Engineer: The target is biofilm growth-associated repressor, with this sequence: MKQATDFKLDPMDAAATEAAELLKALSNPGRLRILCALVPGEMSVGDLETALGASQSYVSGQLLRLRNEGLVSCTRDGRNIRYHLADPRVRPLLERIYDIFCPVP

The starting design is an 80-residue minibinder: STPNERFEAELARYARTDLAARHLYNMYQGLSAQIREVRARIRAGAGSRRRLRRRLRRLQAGRAYIKRRAERVLRELRRQ

The two are predicted to dock like this:
């Protein structure tokens, strides 16, 4: 029985807020495709254009949004900028998305 | 079996348990399906033949790129 003056906060409320923010960042097919493409390893913008069949401007715009959300980061390799996954929550979430939407026969 | 059949089978096996393999398997299968569809449109004379052939070349290049990435992932997985 709860005491009248000492209500425990529901830990699921904090988790729900954090999860919703992450899911908002993933709620675009282009951003989701970029995150999936980065799972095997880092990629340049040109690599992403080739893998996704998308324009440079589209890929760069989605990468900017993902970087601002902290989901990807980049490193300089000489003159090349290479992007990689930066949030450890992304891989397990993508695993569940693949299990649900893209089962292997 | 052909080398490509062995590649697809191995990638499908690892796709059950490895996220990178799963992603690459789905990309490869999706690109293969699009290639088949564009080829069917070309055979049927549908739409612009020039545009369809350009699209086919882009899809084939993308699939080749995905295969090369998948081969690197499979080499890594075999070492485990």
């Amino acid at each position: 029985m709860k005491q009248a003056t000492d209500f425990k906060l529901d830990p699921m409320d904090a988790a729900a807020t954090e999860a919703a923010e992450l899911l908002k960042a993933l709620s675009n097919p282009g951003r989701l495709r970029i995150l999936c493409a980065l799972v095997p390893g880092e990629m340049s913008v040109g690599d992403l254009e080739t893998a996704l069949g998308a324009s440079q401007s589209y890929v760069s715009g989605q990468l900017l949004r993902l970087r601002n959300e902290g989901l990807v980061s980049c490193t300089r390799d000489g003159r090349n900028i290479r992007y990689h996954l930066a949030d450890p929550r992304v891989r397990p979430l993508l695993e569940r998305i693949y299990d649900i939407f893209c089962p292997v026969p | 079996s052909t080398p490509n059949e062995r590649f697809e089978a191995e990638l499908a096996r690892y796709a059950r348990t490895d996220l990178a393999a799963r992603h690459l398997y789905n990309m490869y299968q999706g690109l293969s399906a699009q290639i088949r569809e564009v080829r069917a449109r070309i055979r049927a004379g549908a739409g612009s033949r020039r545009r369809l052939r350009r699209r086919l070349r882009r899809l084939q290049a993308g699939r080749a790129y995905i295969k090369r990435r998948a081969e690197r992932v499979l080499r890594e997985l075999r070492r485990q």

How does it sit on the target?

Analyst: Every structure and outcome here comes from a computer prediction of the interface, and none is measured. The binder's helix 2 makes most of the contact. Its Leu19 lies against the target's Val39, Arg91, Leu94, Glu95 and Tyr98, and its Arg22, His23 and Asn26 also gather around Tyr98. From helix 3, Tyr65 and Arg69 reach the region around target Met43, while helix 1 touches Val104 in the target's tail. This design is our first baseline.

Engineer: What happens with N26L in helix 2 and R69K in helix 3?

Analyst: The design ranks lower. Leu26 rests against target Tyr98 and Cys102 as asparagine does. Arg69 hydrogen bonds to the backbone of target Ala37 and Gly41 and touches Pro40 and Met43, whereas the shorter lysine only grazes that stretch. Binder Tyr25 also loses target Pro105. These losses may matter, but the two mutations' effects can't be separated.

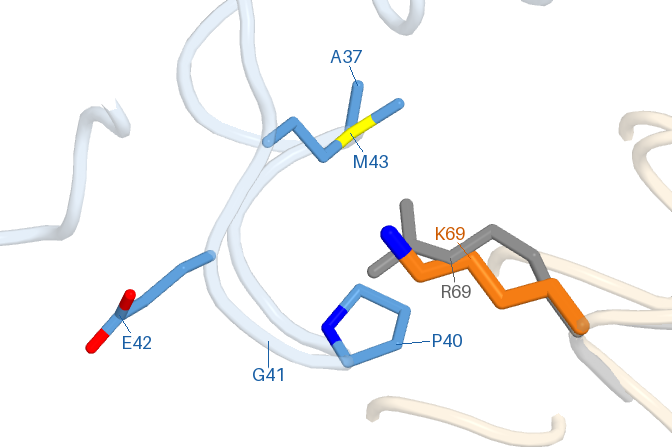
R69K, with the old side chain gray, the new one orange, and target Ala37, Pro40, Gly41, Glu42 and Met43 blue. Dashes in these pictures mark polar contacts in a single prediction; the text follows the consensus of the predictions, so the two can differ.

Engineer: And L19I with M27F, both in helix 2?

Analyst: Predicted binding is weaker. In the baseline, Leu19 fits between target Val39 and the helix carrying Tyr98, while Met27 only brushes target Ala51. Isoleucine branches closer to the backbone and may fit less well, but the variant has no reliable placement, and either mutation could be responsible.

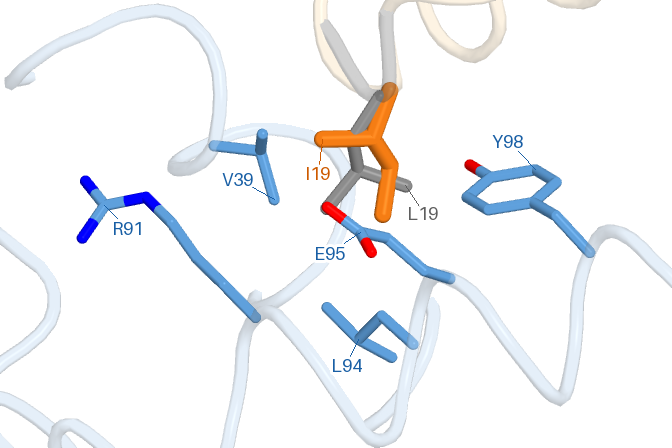
L19I beside target Val39, Arg91, Leu94, Glu95 and Tyr98.

Engineer: What does H23E do on its own?

Analyst: It ranks far lower. His23 sits among target Cys36, Ala37, Pro40 and Tyr98, and hydrogen bonds to that tyrosine. Where the glutamate goes is uncertain, but burying a negative charge in such a largely nonpolar patch is probably costly.

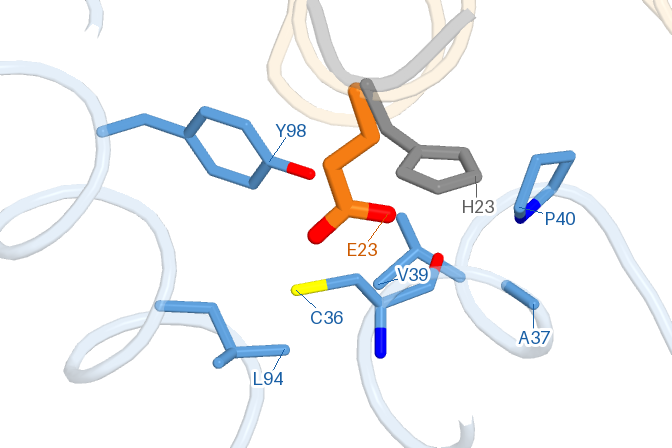
H23E laid onto the baseline's pose, with target Cys36, Ala37, Pro40 and Tyr98.

Engineer: How about A15M in helix 1 with L24Y in helix 2?

Analyst: That pair ranks lower. In the baseline, Ala15 touches target Val104 and Leu24 touches target Pro40. Both replacements are larger, so crowding is plausible, though the modelled complex is too uncertain to locate it.

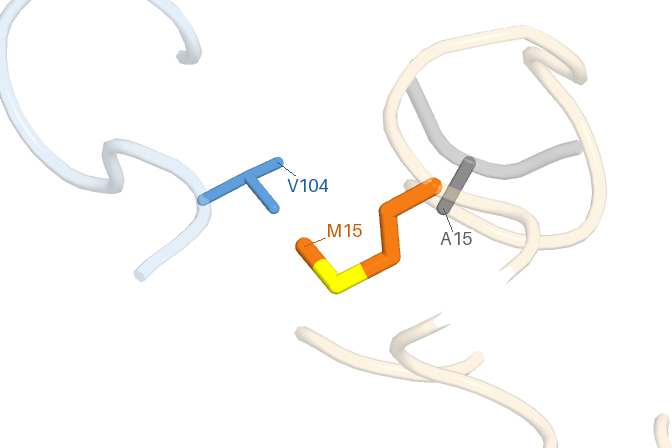
A15M next to target Val104.

Engineer: What about R69M alone?

Analyst: It weakens predicted binding. Methionine is long and flexible, but its side chain cannot donate the hydrogen bonds that arginine gives to target Ala37 and Gly41. That may be the cost in this baseline, although there is no dependable structure to confirm it.

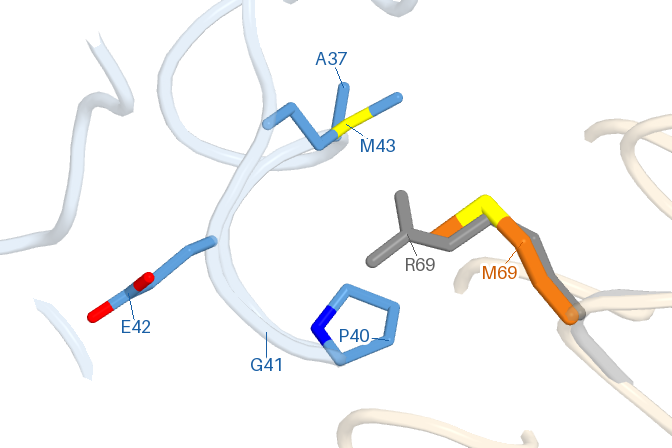
R69M near target Ala37, Pro40, Gly41 and Met43.

Engineer: Suppose M27F comes with R69Y.

Analyst: The result ranks lower, and its binding position is unresolved. Rigid rings replace a methionine near target Ala51 and an arginine that reaches the target's Gly41 loop. Either might fit poorly, and this design doesn't distinguish them.

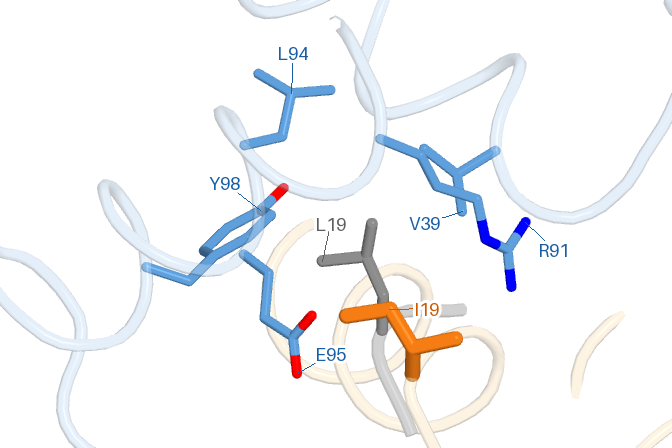
R69Y with target Ala37 and the loop from Pro40 to Met43.

Engineer: And L19I paired with M27I?

Analyst: Predicted binding is far weaker. Leu19's fit against target Val39 and Tyr98 is again at stake, and the new contacts can't be trusted. Two beta-branched residues may strain helix 2 or its packing. The drop is larger than with L19I and M27F, suggesting that position 27 matters despite its light contact.

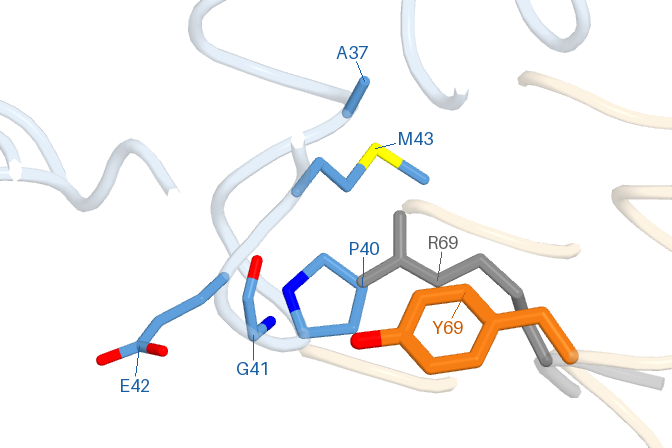
L19I among target Val39, Arg91, Leu94, Glu95 and Tyr98.

Engineer: How does R22I in helix 2 fare?

Analyst: It ranks far lower. Arg22 forms a salt bridge with target Asp99, hydrogen bonds to the backbone of Tyr98, and lies along Tyr98 and Val104. The variant can't be placed with confidence, but isoleucine lacks both the charge and the reach, which likely explains the fall.

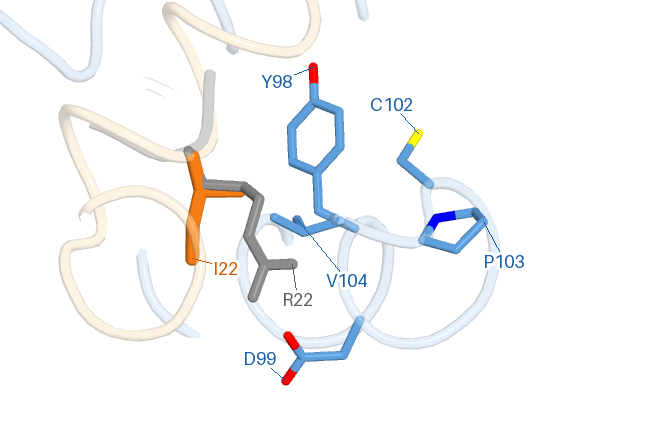
R22I facing target Tyr98, Asp99, Cys102 and Val104.

Engineer: What comes of G62A in helix 3?

Analyst: This design ranks higher and becomes the baseline. Gly62 just brushes target Thr50; alanine lightly touches Ala51 as well, and binder Arg58 gains a hydrogen bond to the backbone of target Gly53. Alanine favors helices more than glycine does, so it may steady this segment while filling a little space.

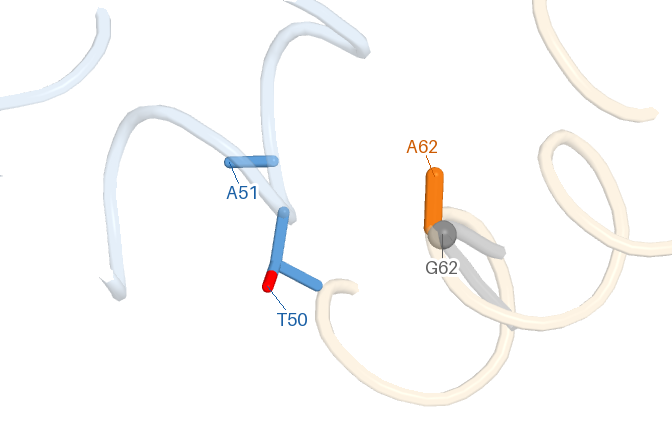
G62A beside target Thr50 and Ala51.

Engineer: With Ala62 in place, what does R22M do?

Analyst: It makes predicted binding far weaker, with no trustworthy pose. Methionine could in principle mimic arginine's nonpolar contact with target Tyr98 and Val104, but it cannot form the salt bridge to Asp99. Together with R22I, this suggests that a hydrophobic side chain isn't enough here.

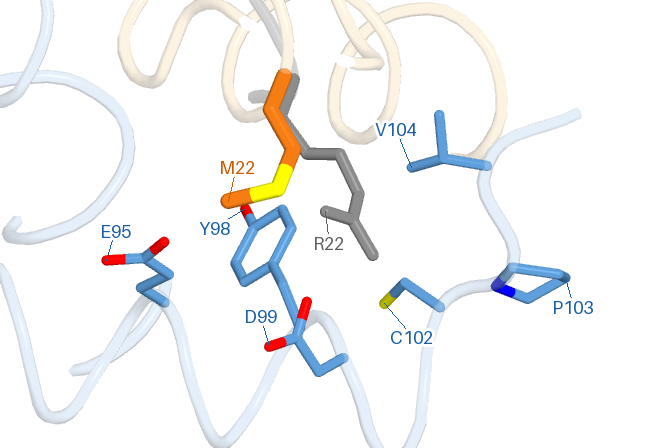
R22M near target Glu95, Tyr98, Asp99 and Val104.

Engineer: And Y65L in helix 3?

Analyst: It ranks far higher and is carried forward. Tyr65 touches target Met43, Asp47, Thr50 and Ala51, and leucine keeps all but Met43. Binder Ala12 and Ala15 now meet target Pro105, and Arg69 gains a hydrogen bond to the backbone of target Glu42. Meanwhile Leu19 loses target Arg91, and Arg69 loses target Pro40. The smaller nonpolar side chain may let the whole binder settle more comfortably.

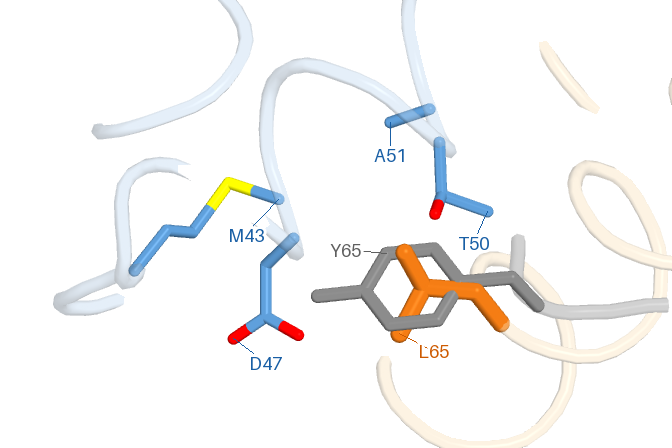
Y65L against target Met43, Asp47, Thr50 and Ala51.

Engineer: What about R22V on that baseline?

Analyst: The design ranks far lower. Its contacts are uncertain, but valine is short and uncharged, so it cannot replace arginine's bridge to target Asp99 and probably covers less of Tyr98 and Val104. That agrees with the isoleucine and methionine results.

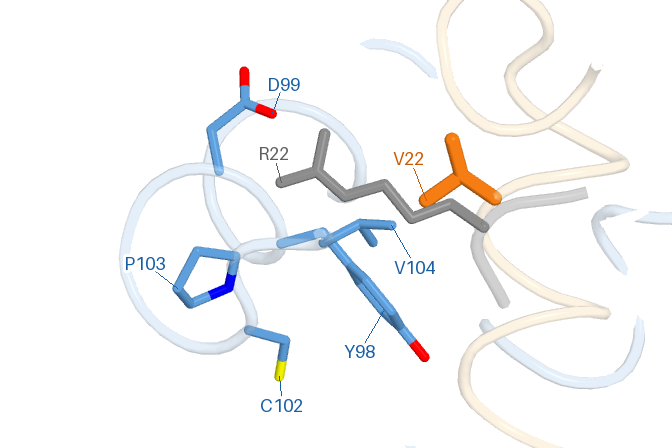
R22V with target Tyr98, Asp99, Cys102 and Val104.

Engineer: How do A12I and A15G in helix 1 do together?

Analyst: Predicted binding is weaker. Both alanines rest on target Pro105, whereas Ile12 and Gly15 only skim Val104, which binder Arg16 now contacts. Losing Pro105 or loosening the helix with glycine could explain it, but neither mutation is isolated.

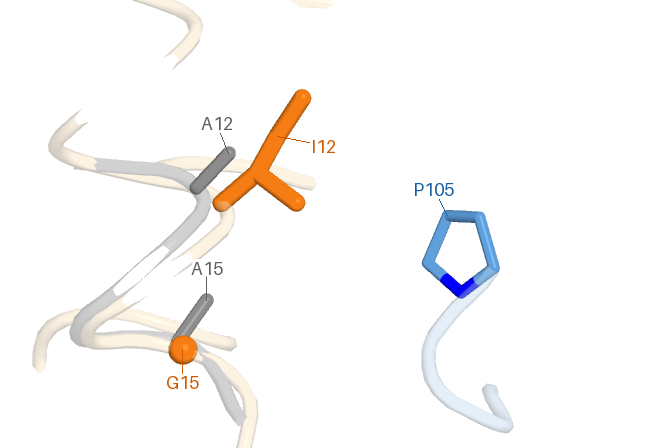
A12I and A15G beside target Pro105.

Engineer: What is the effect of L19W?

Analyst: It ranks far lower. Tryptophan touches the same target residues as leucine: Val39, Leu94, Glu95 and Tyr98. Elsewhere, binder Ala12 and Ala15 lose target Pro105, and His23 loses target Ala37. New hydrogen bonds, from His23 to the backbone of target Cys36 and from Asn26 to target Tyr98, apparently don't compensate. The bulky double ring may shift how the binder sits.

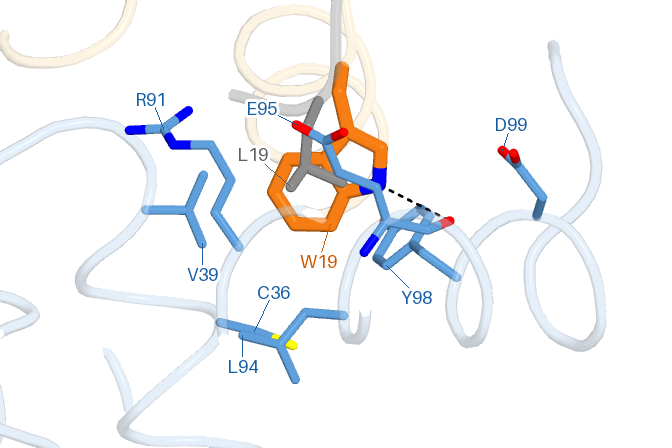
L19W among target Val39, Leu94, Glu95 and Tyr98.

Engineer: And A15F by itself?

Analyst: That ranks lower than the baseline. Position 15 trades target Pro105 for Val104, while binder Ala12, Leu19 and Arg22 lose target Pro105, Leu94 and Val104, respectively. The ring seems to make its contact at its neighbors' expense.

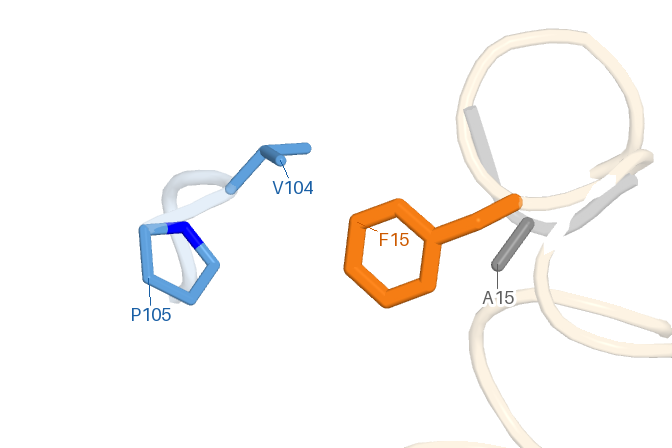
A15F next to target Val104 and Pro105.

Engineer: What happens with H23V and E37R, both in helix 2?

Analyst: Predicted binding is stronger, and both mutations join the baseline. Val23 gives up histidine's hydrogen bond to target Tyr98 and its contact with Ala37, but nestles against Cys36, Val39, Pro40 and Tyr98. Binder Met27 picks up target Ala37, Asn26 meets Tyr98, and Leu19 trades Leu94 for Arg91. A compact nonpolar residue plausibly suits the patch where glutamate fares so poorly. The binder's position 37 makes no consistent target contact before or after, but its charge reversal could still contribute, so the credit stays with the pair.

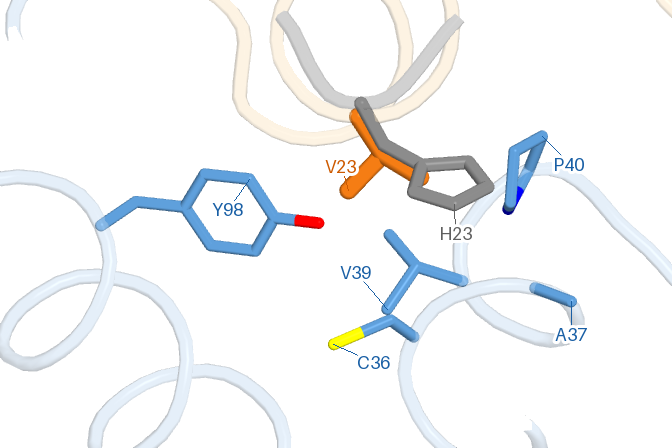
H23V with target Cys36, Ala37, Val39, Pro40 and Tyr98.

Engineer: How does R69A compare?

Analyst: It ranks about the same, and the baseline keeps arginine. Arg69 hydrogen bonds to the backbone of target Gly41 and Glu42 and touches Met43, while alanine makes no lasting contact. Those interactions therefore look dispensable here. The contacts don't explain why R69M costs something and R69A doesn't, though the two are made on different baselines.

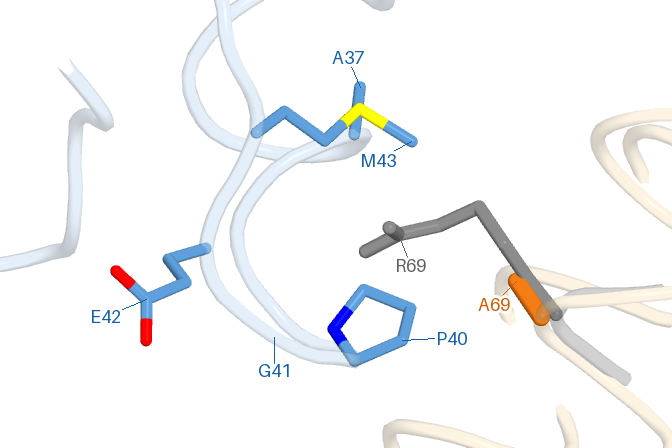
R69A near target Gly41, Glu42 and Met43.

Engineer: What about L65H?

Analyst: Predicted binding weakens. Histidine meets target Asp47, Thr50 and Ala51 just as leucine does. Binder Asn26 gains target Cys102, and Arg69 gains target Pro40 but loses its bond to Glu42. Since tyrosine also trails leucine, this surface seems to prefer an aliphatic side chain to a ring with polar atoms.

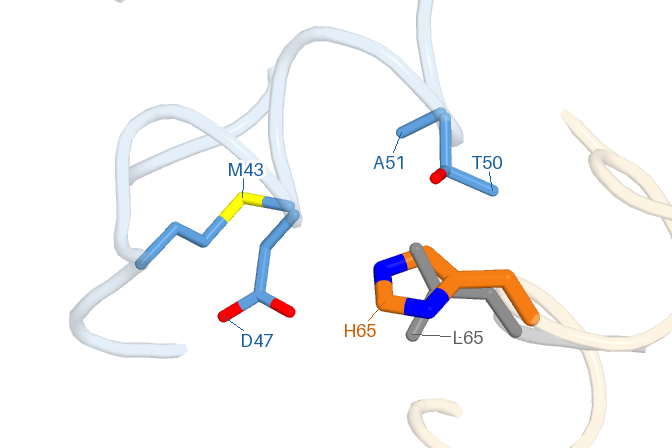
L65H against target Met43, Asp47, Thr50 and Ala51.

Engineer: And L19F?

Analyst: The ranking is essentially unchanged, so Leu19 stays. Phenylalanine keeps the contacts with target Val39, Arg91, Glu95 and Tyr98 and adds Leu94, without clear benefit. The site seems to have room for a single ring, though tryptophan on the earlier baseline suggests a size limit.

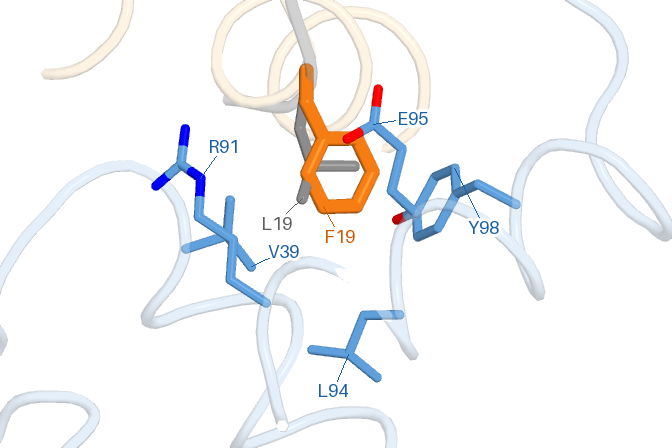
L19F beside target Val39, Arg91, Leu94, Glu95 and Tyr98.

Engineer: Which design comes out on top?

Analyst: The one carrying H23V, E37R, G62A and Y65L. It ranks far higher than the start, and its interface is predicted with confidence. Its sequence is: STPNERFEAELARYARTDLAARVLYNMYQGLSAQIRRVRARIRAGAGSRRRLRRRLRRLQAARALIKRRAERVLRELRRQ

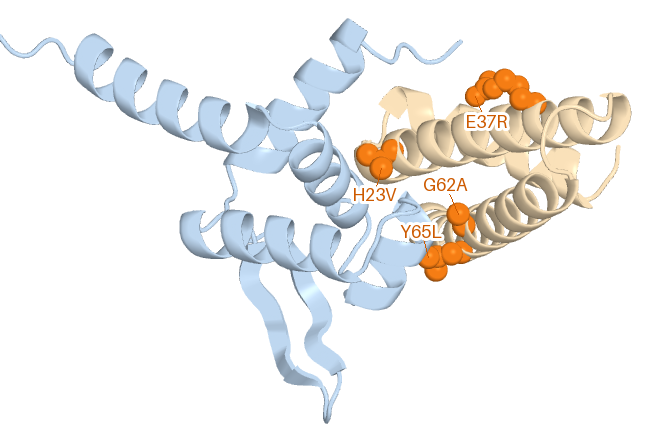
The whole final complex, with the target pale blue, the binder pale orange, and side chains that differ from the start as orange spheres.

Engineer: So what does this target want from a binder?

Analyst: The predictions favor an interface centered on binder helix 2, around target Tyr98 and Pro40. They favor arginine at binder position 22 to pair with target Asp99, leucine or phenylalanine at 19, and an uncharged residue at 23, where valine ranks best in combination with Arg37. On helix 3, they favor alanine at 62 and leucine at 65, facing target Thr50 and Ala51. Position 69 accepts arginine or alanine in the best design, and the alanines at 12 and 15 are worth keeping near the target's tail.

The changes to avoid most are hydrophobic replacements for Arg22, glutamate at 23 and tryptophan at 19. The predictions also disfavor tyrosine or histidine at 65, phenylalanine at 15 and, with less certainty because it appears only in pairs, isoleucine at 19.